The surface that the binder covered was a mostly helical patch on a nucleotidyltransferase from Cyanophyceae, where leucines and isoleucines lay among aspartates and a glutamate. The binder was a 77-residue minibinder. All structures were computer models, and every effect on binding was predicted from them rather than measured.

Target sequence: MATNRDAEAILDIVDAAQQIQRAVRALTLEAFQSDREKQAAVLYFYIIIGEATKRVSTELRSQFPDIPWRDMAGLRDIAAHQYDRVDLETIWIITQTSIPDLLTRLEPLLEPPEESQ

Starting binder sequence: PISEENKDQVVRLFARRFPDADDEVLERFRRLLDRVDESSNSGWVLLRILRGIDEAPEGMSASEAVEQFSDLVRAAQ

Here is the predicted structure of the unmutated complex.
């Protein structure tokens, strides 16, 4: 299983991904494009995912080669670019596609949290 | 899987970035997006395509872009 440092990184990734999903729940693309607070929150959590992914050890990545670690780390770069209309649409599309997939792939790495079940 | 709505949006982003794209090139790109669904990593392959649209050199034609993205999809298999 993961080290303490790896476990913390995985939990940070999962929490940030869930926060992204919560932030955009029940929004349309147009609503997202018009809501600077939601945009800022989503972009912040994308940066968290990318940075936390970089903290995951080579050993853990080797154990789960089907998880797209490199692409996940690259999520920071998307969020760090200036966000014109193209970048927000990209964020929206990735939120609808990659974020659910990421959560599914990371589930086996989580230890069940007894207090939060 | 990529929803049809999301595929439509990606095609619009492509057309905006490559205004020289005619209907034939846009149809080729749309069919390429359908092939992305065949990958187990479809959302992540889509991310790579979206980054390629954003980062494309100023002089790249729409047809050249579709060829480059086609190579990217093939490599992801």
């Amino acid at each position: 299983m993961a080290t303490n440092r790896d476990a913390e990184a995985i939990l940070d990734i999962v929490d940030a991904a869930q926060q992204i999903q919560r932030a955009v729940r029940a929004l349309t693309l147009e609503a997202f494009q018009s809501d600077r607070e939601k945009q800022a929150a989503v972009l912040y959590f994308y940066i968290i995912i990318g940075e936390a992914t970089k903290r995951v050890s080579t050993e853990l990545r080797s154990q789960f080669p089907d998880i797209p670690w490199r692409d996940m780390a690259g999520l920071r770069d998307i969020a760090a670019h200036q966000y014109d209309r193209v970048d927000l649409e990209t964020i929206w599309i990735i939120t609808q596609t990659s974020i659910p997939d990421l959560l599914t792939r990371l589930e086996p790495l989580l230890e069940p949290p007894e207090e939060s079940q | 899987p990529i929803s049809e709505e999301n595929k439509d949006q990606v095609v619009r982003l492509f057309a905006r970035r490559f205004p020289d794209a005619d209907d034939e090139v846009l149809e080729r790109f749309r069919r390429l997006l359908d092939r992305v669904d065949e990958s187990s990593n479809s959302g992540w392959v889509l991310l790579r395509i979206l980054r390629g649209i954003d980062e494309a050199p100023e002089g790249m034609s729409a047809s050249e872009a579709v060829e480059q993205f086609s190579d990217l999809v093939r490599a992801a298999q």

The binder's third helix laid Trp44, Leu47 and Leu50 against the nonpolar part of the patch, while Arg48 and Arg51 paired with target aspartates. Its first helix covered target Glu89 and Ile93, and a loop reached target Arg105. Each mutant was built on and compared with the template, the best design so far, which at first was the starting binder.

The form with aspartate in place of Arg16, glutamine in place of Asn41 and tryptophan in place of Arg51 was predicted to grip the target less tightly. Position 16, on the first helix, lost its salt bridge to target Glu89, and loop position 41 lost its hydrogen bond to target Arg105. Trp51 rested against target Gly74 and Ile78 but gave up the bridge to Asp77. The lost charge pairs were a plausible cause, though no single edit could be blamed.

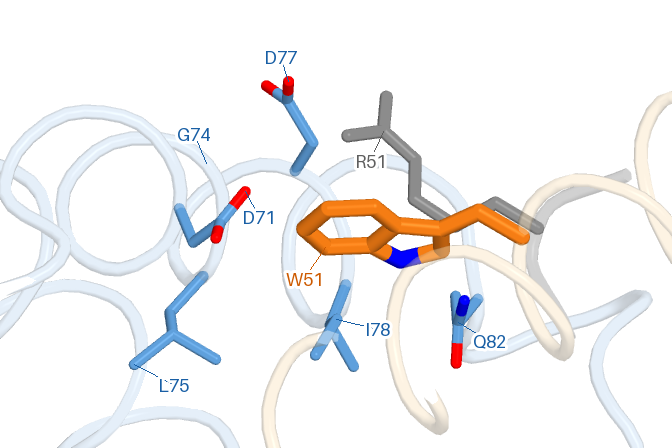
Tryptophan in place of Arg51 near target Gly74, Asp77 and Ile78, with the old side chain gray, the new one orange and target residues blue. In every panel, a dashed line is a polar contact in that particular model; the text follows the consensus of the predictions, so the two can differ.

With alanine in place of Arg48, predicted binding dropped. The arginine had formed a salt bridge with target Asp71, whereas the short, neutral alanine made no lasting contact. A new contact between binder Leu47 and target Leu75 apparently did not compensate.

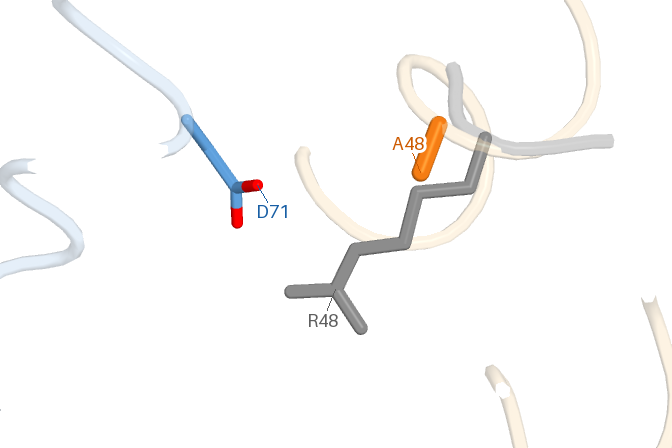
Alanine in place of Arg48, with target Asp71.

The mutant with asparagine in place of Arg51 was expected to bind less tightly than the template. Asparagine kept neither the salt bridge to target Asp77 nor the contact with target Ile78, suggesting that arginine's charge and reach were both useful.

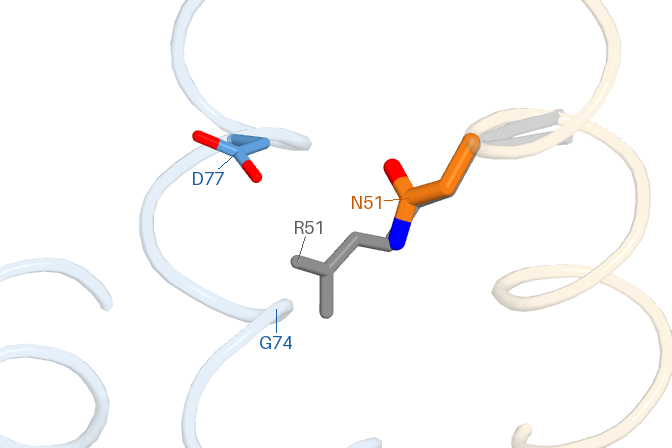
Asparagine in place of Arg51 near target Gly74 and Asp77, with the old binder overlaid on the new pose.

The form with methionine in place of Leu47 was predicted to grip far more tightly. Leucine had touched target Ile78 and Ile94; methionine kept both and added Asp71 and Leu75. Its longer, unbranched chain probably followed this surface more closely. Elsewhere, binder Asp54 gained a salt bridge to target Arg85, and binder Leu46 eased away from target Ile93. This mutant became the template.

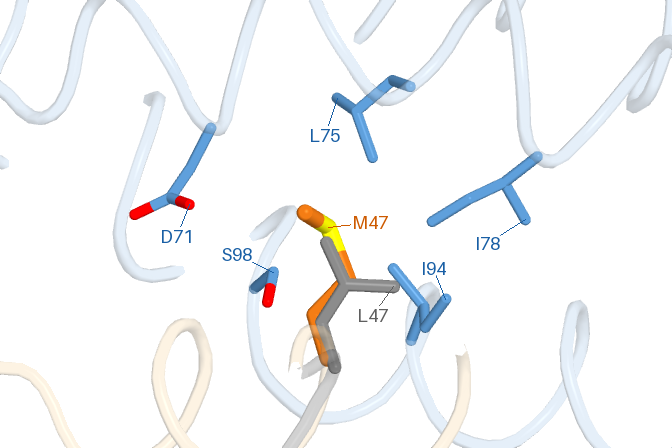
Methionine in place of Leu47 among target Asp71, Leu75, Ile78 and Ile94.

Given asparagine in place of Asp54, computed binding stayed about level. The aspartate, further along the third helix, had a hydrogen bond to target His81 and the bridge to Arg85, while asparagine only grazed target Asp87 and Thr90. Those polar links seemed to add little on balance, and the template was kept.

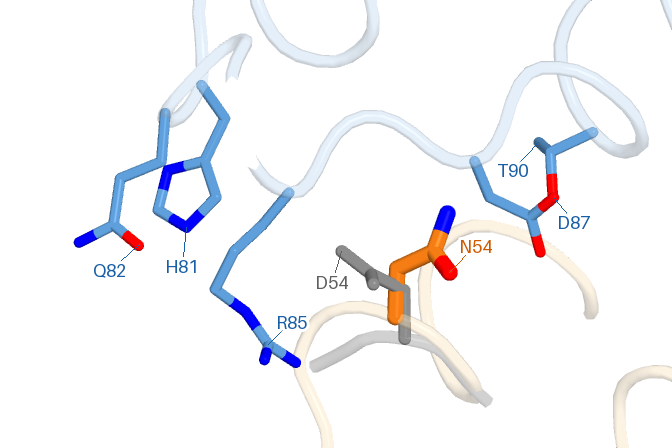
Asparagine in place of Asp54 near target His81, Arg85, Asp87 and Thr90.

The mutant with valine in place of Leu13, leucine in place of Ser39 and asparagine in place of Asp54 was expected to bind more tightly than the template. On the first helix, Val13 kept the contact with target Glu89 and added Asp87. Loop position 39 had no stable contact before or after, and Asn54 traded target His81 and Arg85 for a hydrogen bond to Thr90. Asparagine alone had made little difference, but the gain could not be assigned to any one edit. All three were carried forward.

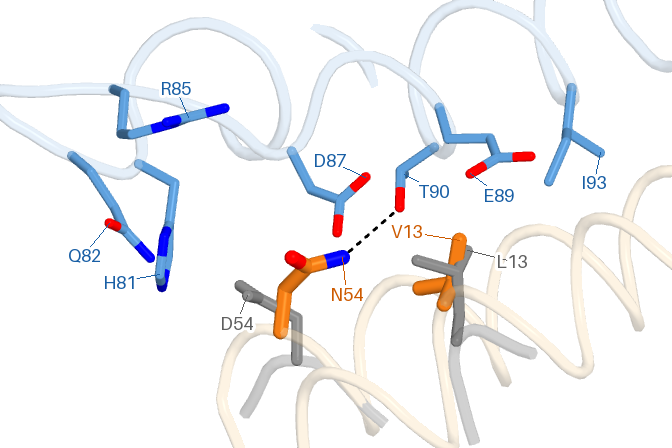
Valine in place of Leu13 and asparagine in place of Asp54, with target Arg85, Asp87, Glu89 and Thr90.

The form with leucine in place of Arg51 had a weaker predicted grip. Leucine held neither target Asp77 nor Ile78, and binder Met47 also lost touch with Ile78. As with tryptophan and asparagine here, the missing positive charge was a likely cost.

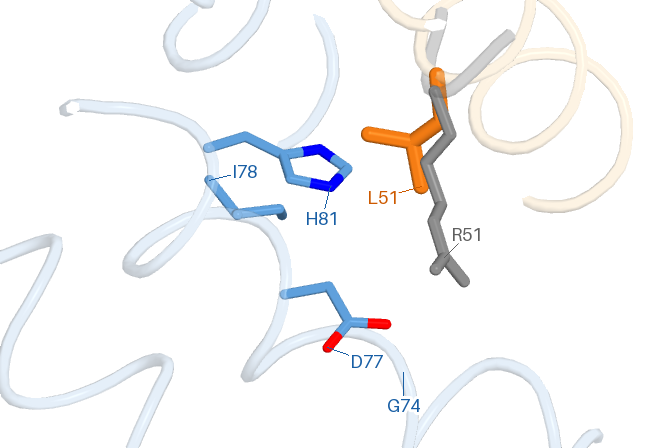
Leucine in place of Arg51 near target Asp77 and Ile78.

With methionine in place of Gln9, modelled binding fell. This first-helix glutamine had lain against target Glu89 and Ile93; methionine kept Ile93 but left Glu89 for Leu29 and Trp92. Such nonpolar neighbours would ordinarily suit methionine, so the contacts did not explain the decline.

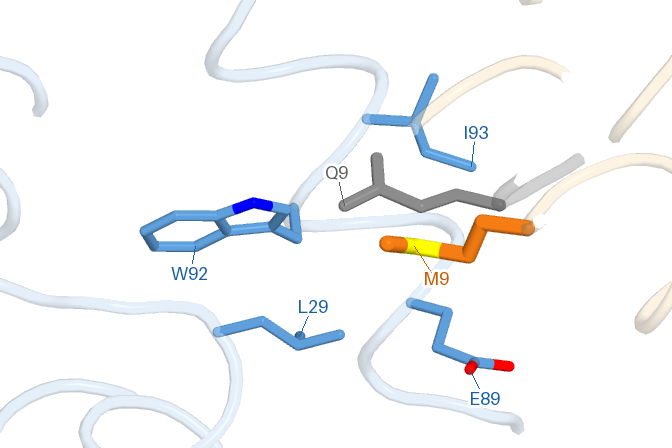
Methionine in place of Gln9 among target Leu29, Glu89, Trp92 and Ile93.

The mutant with phenylalanine in place of Gln9 was expected to bind far less tightly than the template. The ring met the same target residues as methionine had, while binder Leu50 lost contact with target Ile94. A rigid, bulky group here may have disturbed the seating of the third helix.

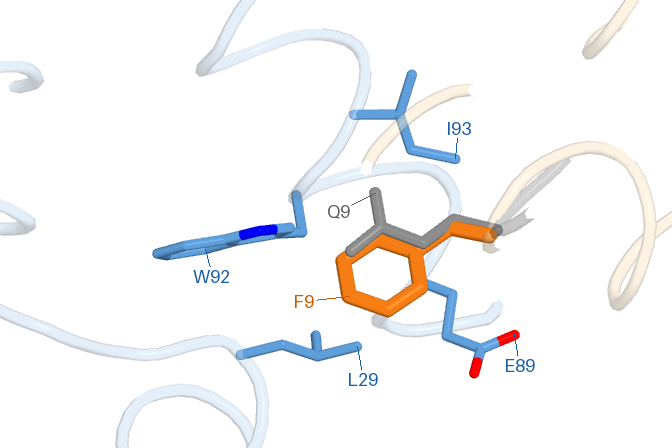
Phenylalanine in place of Gln9 among target Leu29, Glu89, Trp92 and Ile93.

The form with tyrosine in place of Arg48 was predicted to grip much less tightly. Tyrosine lay against target Asp71 and hydrogen-bonded to it, but a neutral hydroxyl seemed a poor substitute for the salt bridge.

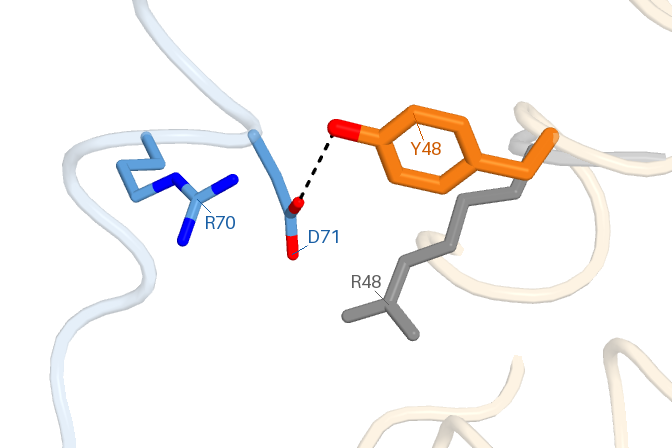
Tyrosine in place of Arg48, with target Arg70 and Asp71.

Given isoleucine in place of Leu50, predicted binding dropped sharply. Leucine had touched target Thr90, Ile93 and Ile94, and its isomer kept only Thr90. Binder Gln9 and Val10 also lost target Ile93, Val13 lost target Glu89, and binder Glu55 came near the like-charged target Asp77. Moving the branch closer to the backbone apparently upset the fit of both helices.

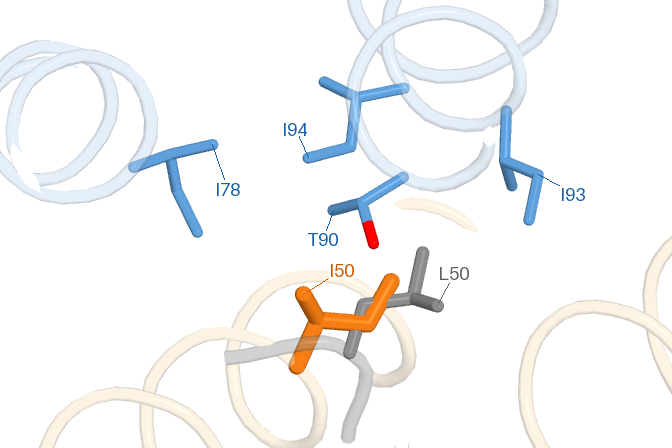
Isoleucine in place of Leu50 near target Thr90, Ile93 and Ile94.

The mutant with tryptophan in place of Leu46 was expected to bind far more weakly than the template. This third-helix leucine had only brushed target Ile93. Tryptophan reached target Thr97, but binder Gln9 parted from target Ile93 and binder Val13 from target Glu89, as though the large ring had wedged the first helix away.

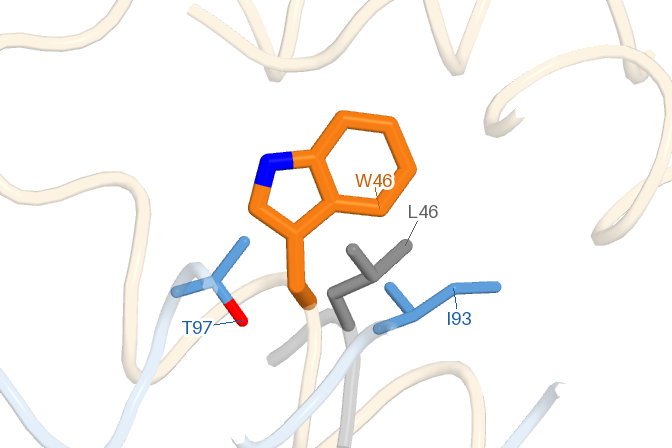
Tryptophan in place of Leu46, with target Ile93 and Thr97.

The form with phenylalanine in place of Arg48 had a far weaker predicted grip. It could not be placed reliably on the target, so its contacts were unknown. Phenylalanine could not supply the salt bridge to target Asp71, and the large losses with both rings hinted that bulk added a further cost.

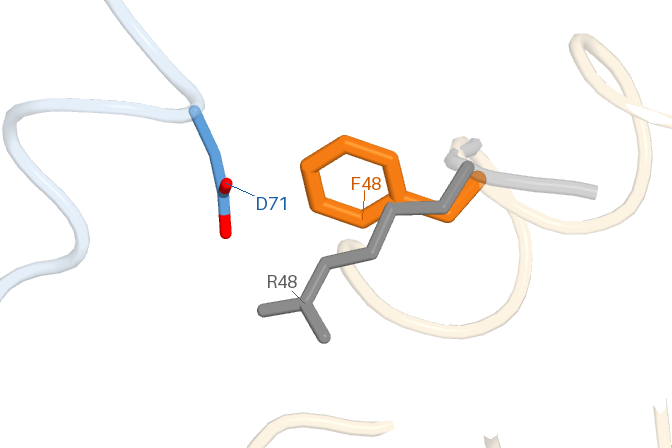
Phenylalanine in place of Arg48, with target Asp71.

With alanine in place of Gly43, computed binding rose. Early in the third helix, alanine kept the backbone hydrogen bond to target Ser98 and added contacts with target Thr97 and Asp101. Its methyl group probably filled a small gap, and it may also have steadied the helix, which alanine favors more than glycine does. This mutant became the template.

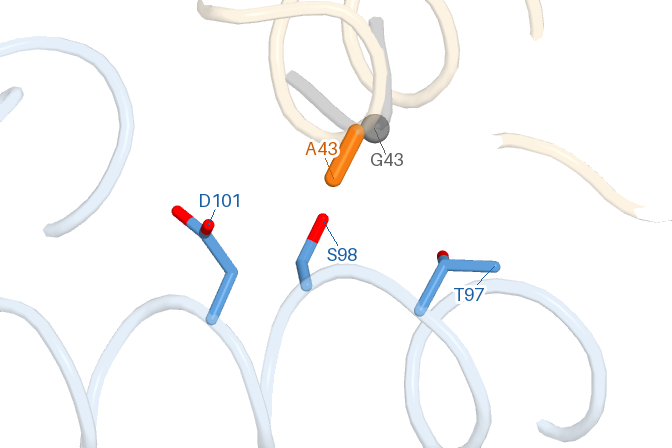
Alanine in place of Gly43 near target Thr97, Ser98 and Asp101.

The mutant with isoleucine in place of Val10, leucine in place of Trp44 and leucine in place of Met47 was expected to bind less tightly than the template. Position 10, on the first helix, still touched target Ile93. Trp44 had spanned target Pro68, Asp71, Met72, Leu75, Ser98 and Leu102 and hydrogen-bonded to Asp101, but leucine kept only Pro68. Leu47 held target Ile94 and gained Ser98 while losing Asp71, Leu75 and Ile78. The backbone hydrogen bonds from binder Ser40 and Ala43 also disappeared. Thinner central packing was the likely cause, although the edits' shares could not be separated.

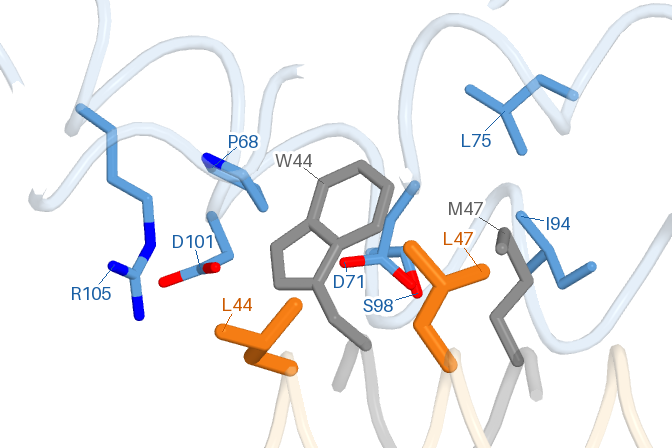
Leucine in place of both Trp44 and Met47, among target Pro68, Leu75, Ile94, Ser98 and Asp101.

The form with isoleucine in place of Met47 was predicted to grip far less tightly. Isoleucine touched target Ile94 and Ser98 but no longer Asp71, Leu75 or Ile78. Like leucine, it seemed too short and branched to span that surface.

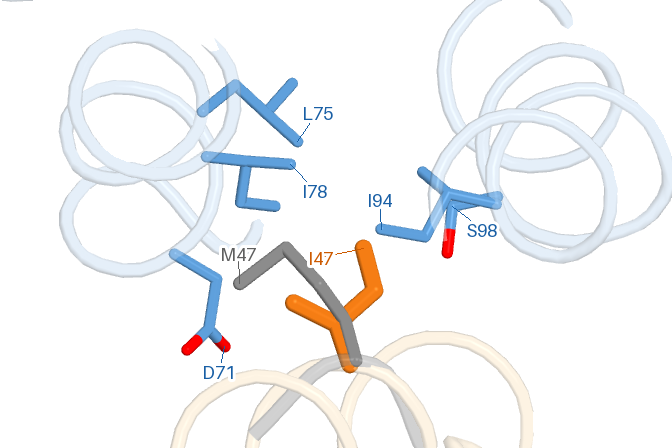
Isoleucine in place of Met47 among target Leu75, Ile78, Ile94 and Ser98.

Given glutamate in place of Gln9, modelled binding stayed roughly level. Glutamate preserved the contacts with target Glu89 and Ile93, despite bringing a like charge close to Glu89. Set beside methionine and phenylalanine, this suggested that a polar, glutamine-like shape mattered more than charge. The template kept Gln9.

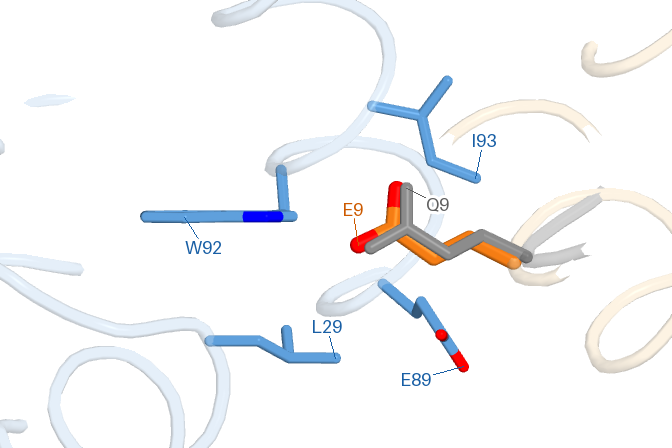
Glutamate in place of Gln9 near target Glu89 and Ile93.

The mutant with serine in place of Asn54 was expected to bind about as well as the template. In this template's model, asparagine only skimmed target Arg85 and Asp87, whereas serine hydrogen-bonded to target His81 and Gln82. Polar links here again seemed to count for little, and Asn54 stayed.

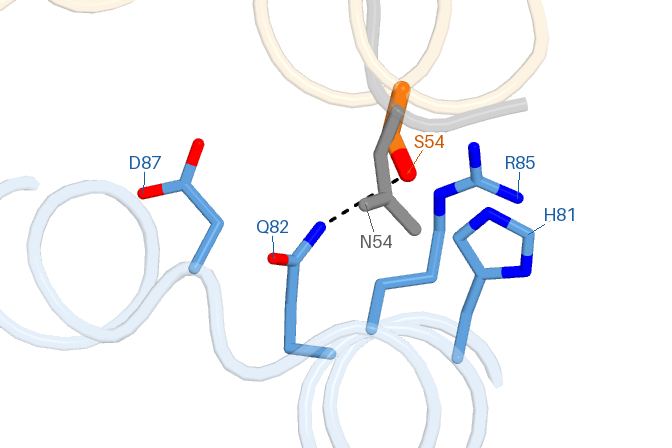
Serine in place of Asn54 near target His81, Gln82, Arg85 and Asp87.

The best design overall carried Val13, Leu39, Ala43, Met47 and Asn54. It was predicted to bind far better than the starting binder, and its interface was modelled with confidence.

Final binder sequence: PISEENKDQVVRVFARRFPDADDEVLERFRRLLDRVDELSNSAWVLMRILRGINEAPEGMSASEAVEQFSDLVRAAQ

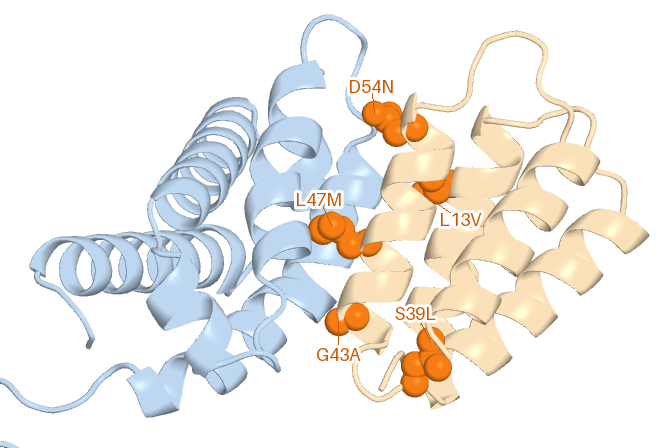
The whole final complex, with the target pale blue, the binder pale orange and side chains that differ from the start as orange spheres.

Against this target, the predictions favored a closely fitted nonpolar face on the binder's third helix: a small alanine at 43, a broad tryptophan at 44, a flexible methionine at 47 and leucine at 50. The case for Trp44 rested mainly on its contacts, since it was never changed alone. Beside that face, they favored arginines at 48 and 51 to pair with target Asp71 and Asp77. On the first helix, glutamine or glutamate suited position 9, and the final model set Val10 on target Ile93, with Arg12, Val13 and Arg16 at the acidic edge formed by target Asp87 and Glu89. Binder position 54 accepted aspartate, asparagine or serine. The predictions argued against replacing Arg48 or Arg51, branched side chains at 47, isoleucine at 50, and large nonpolar residues at 9 or 46, even where these made new contacts.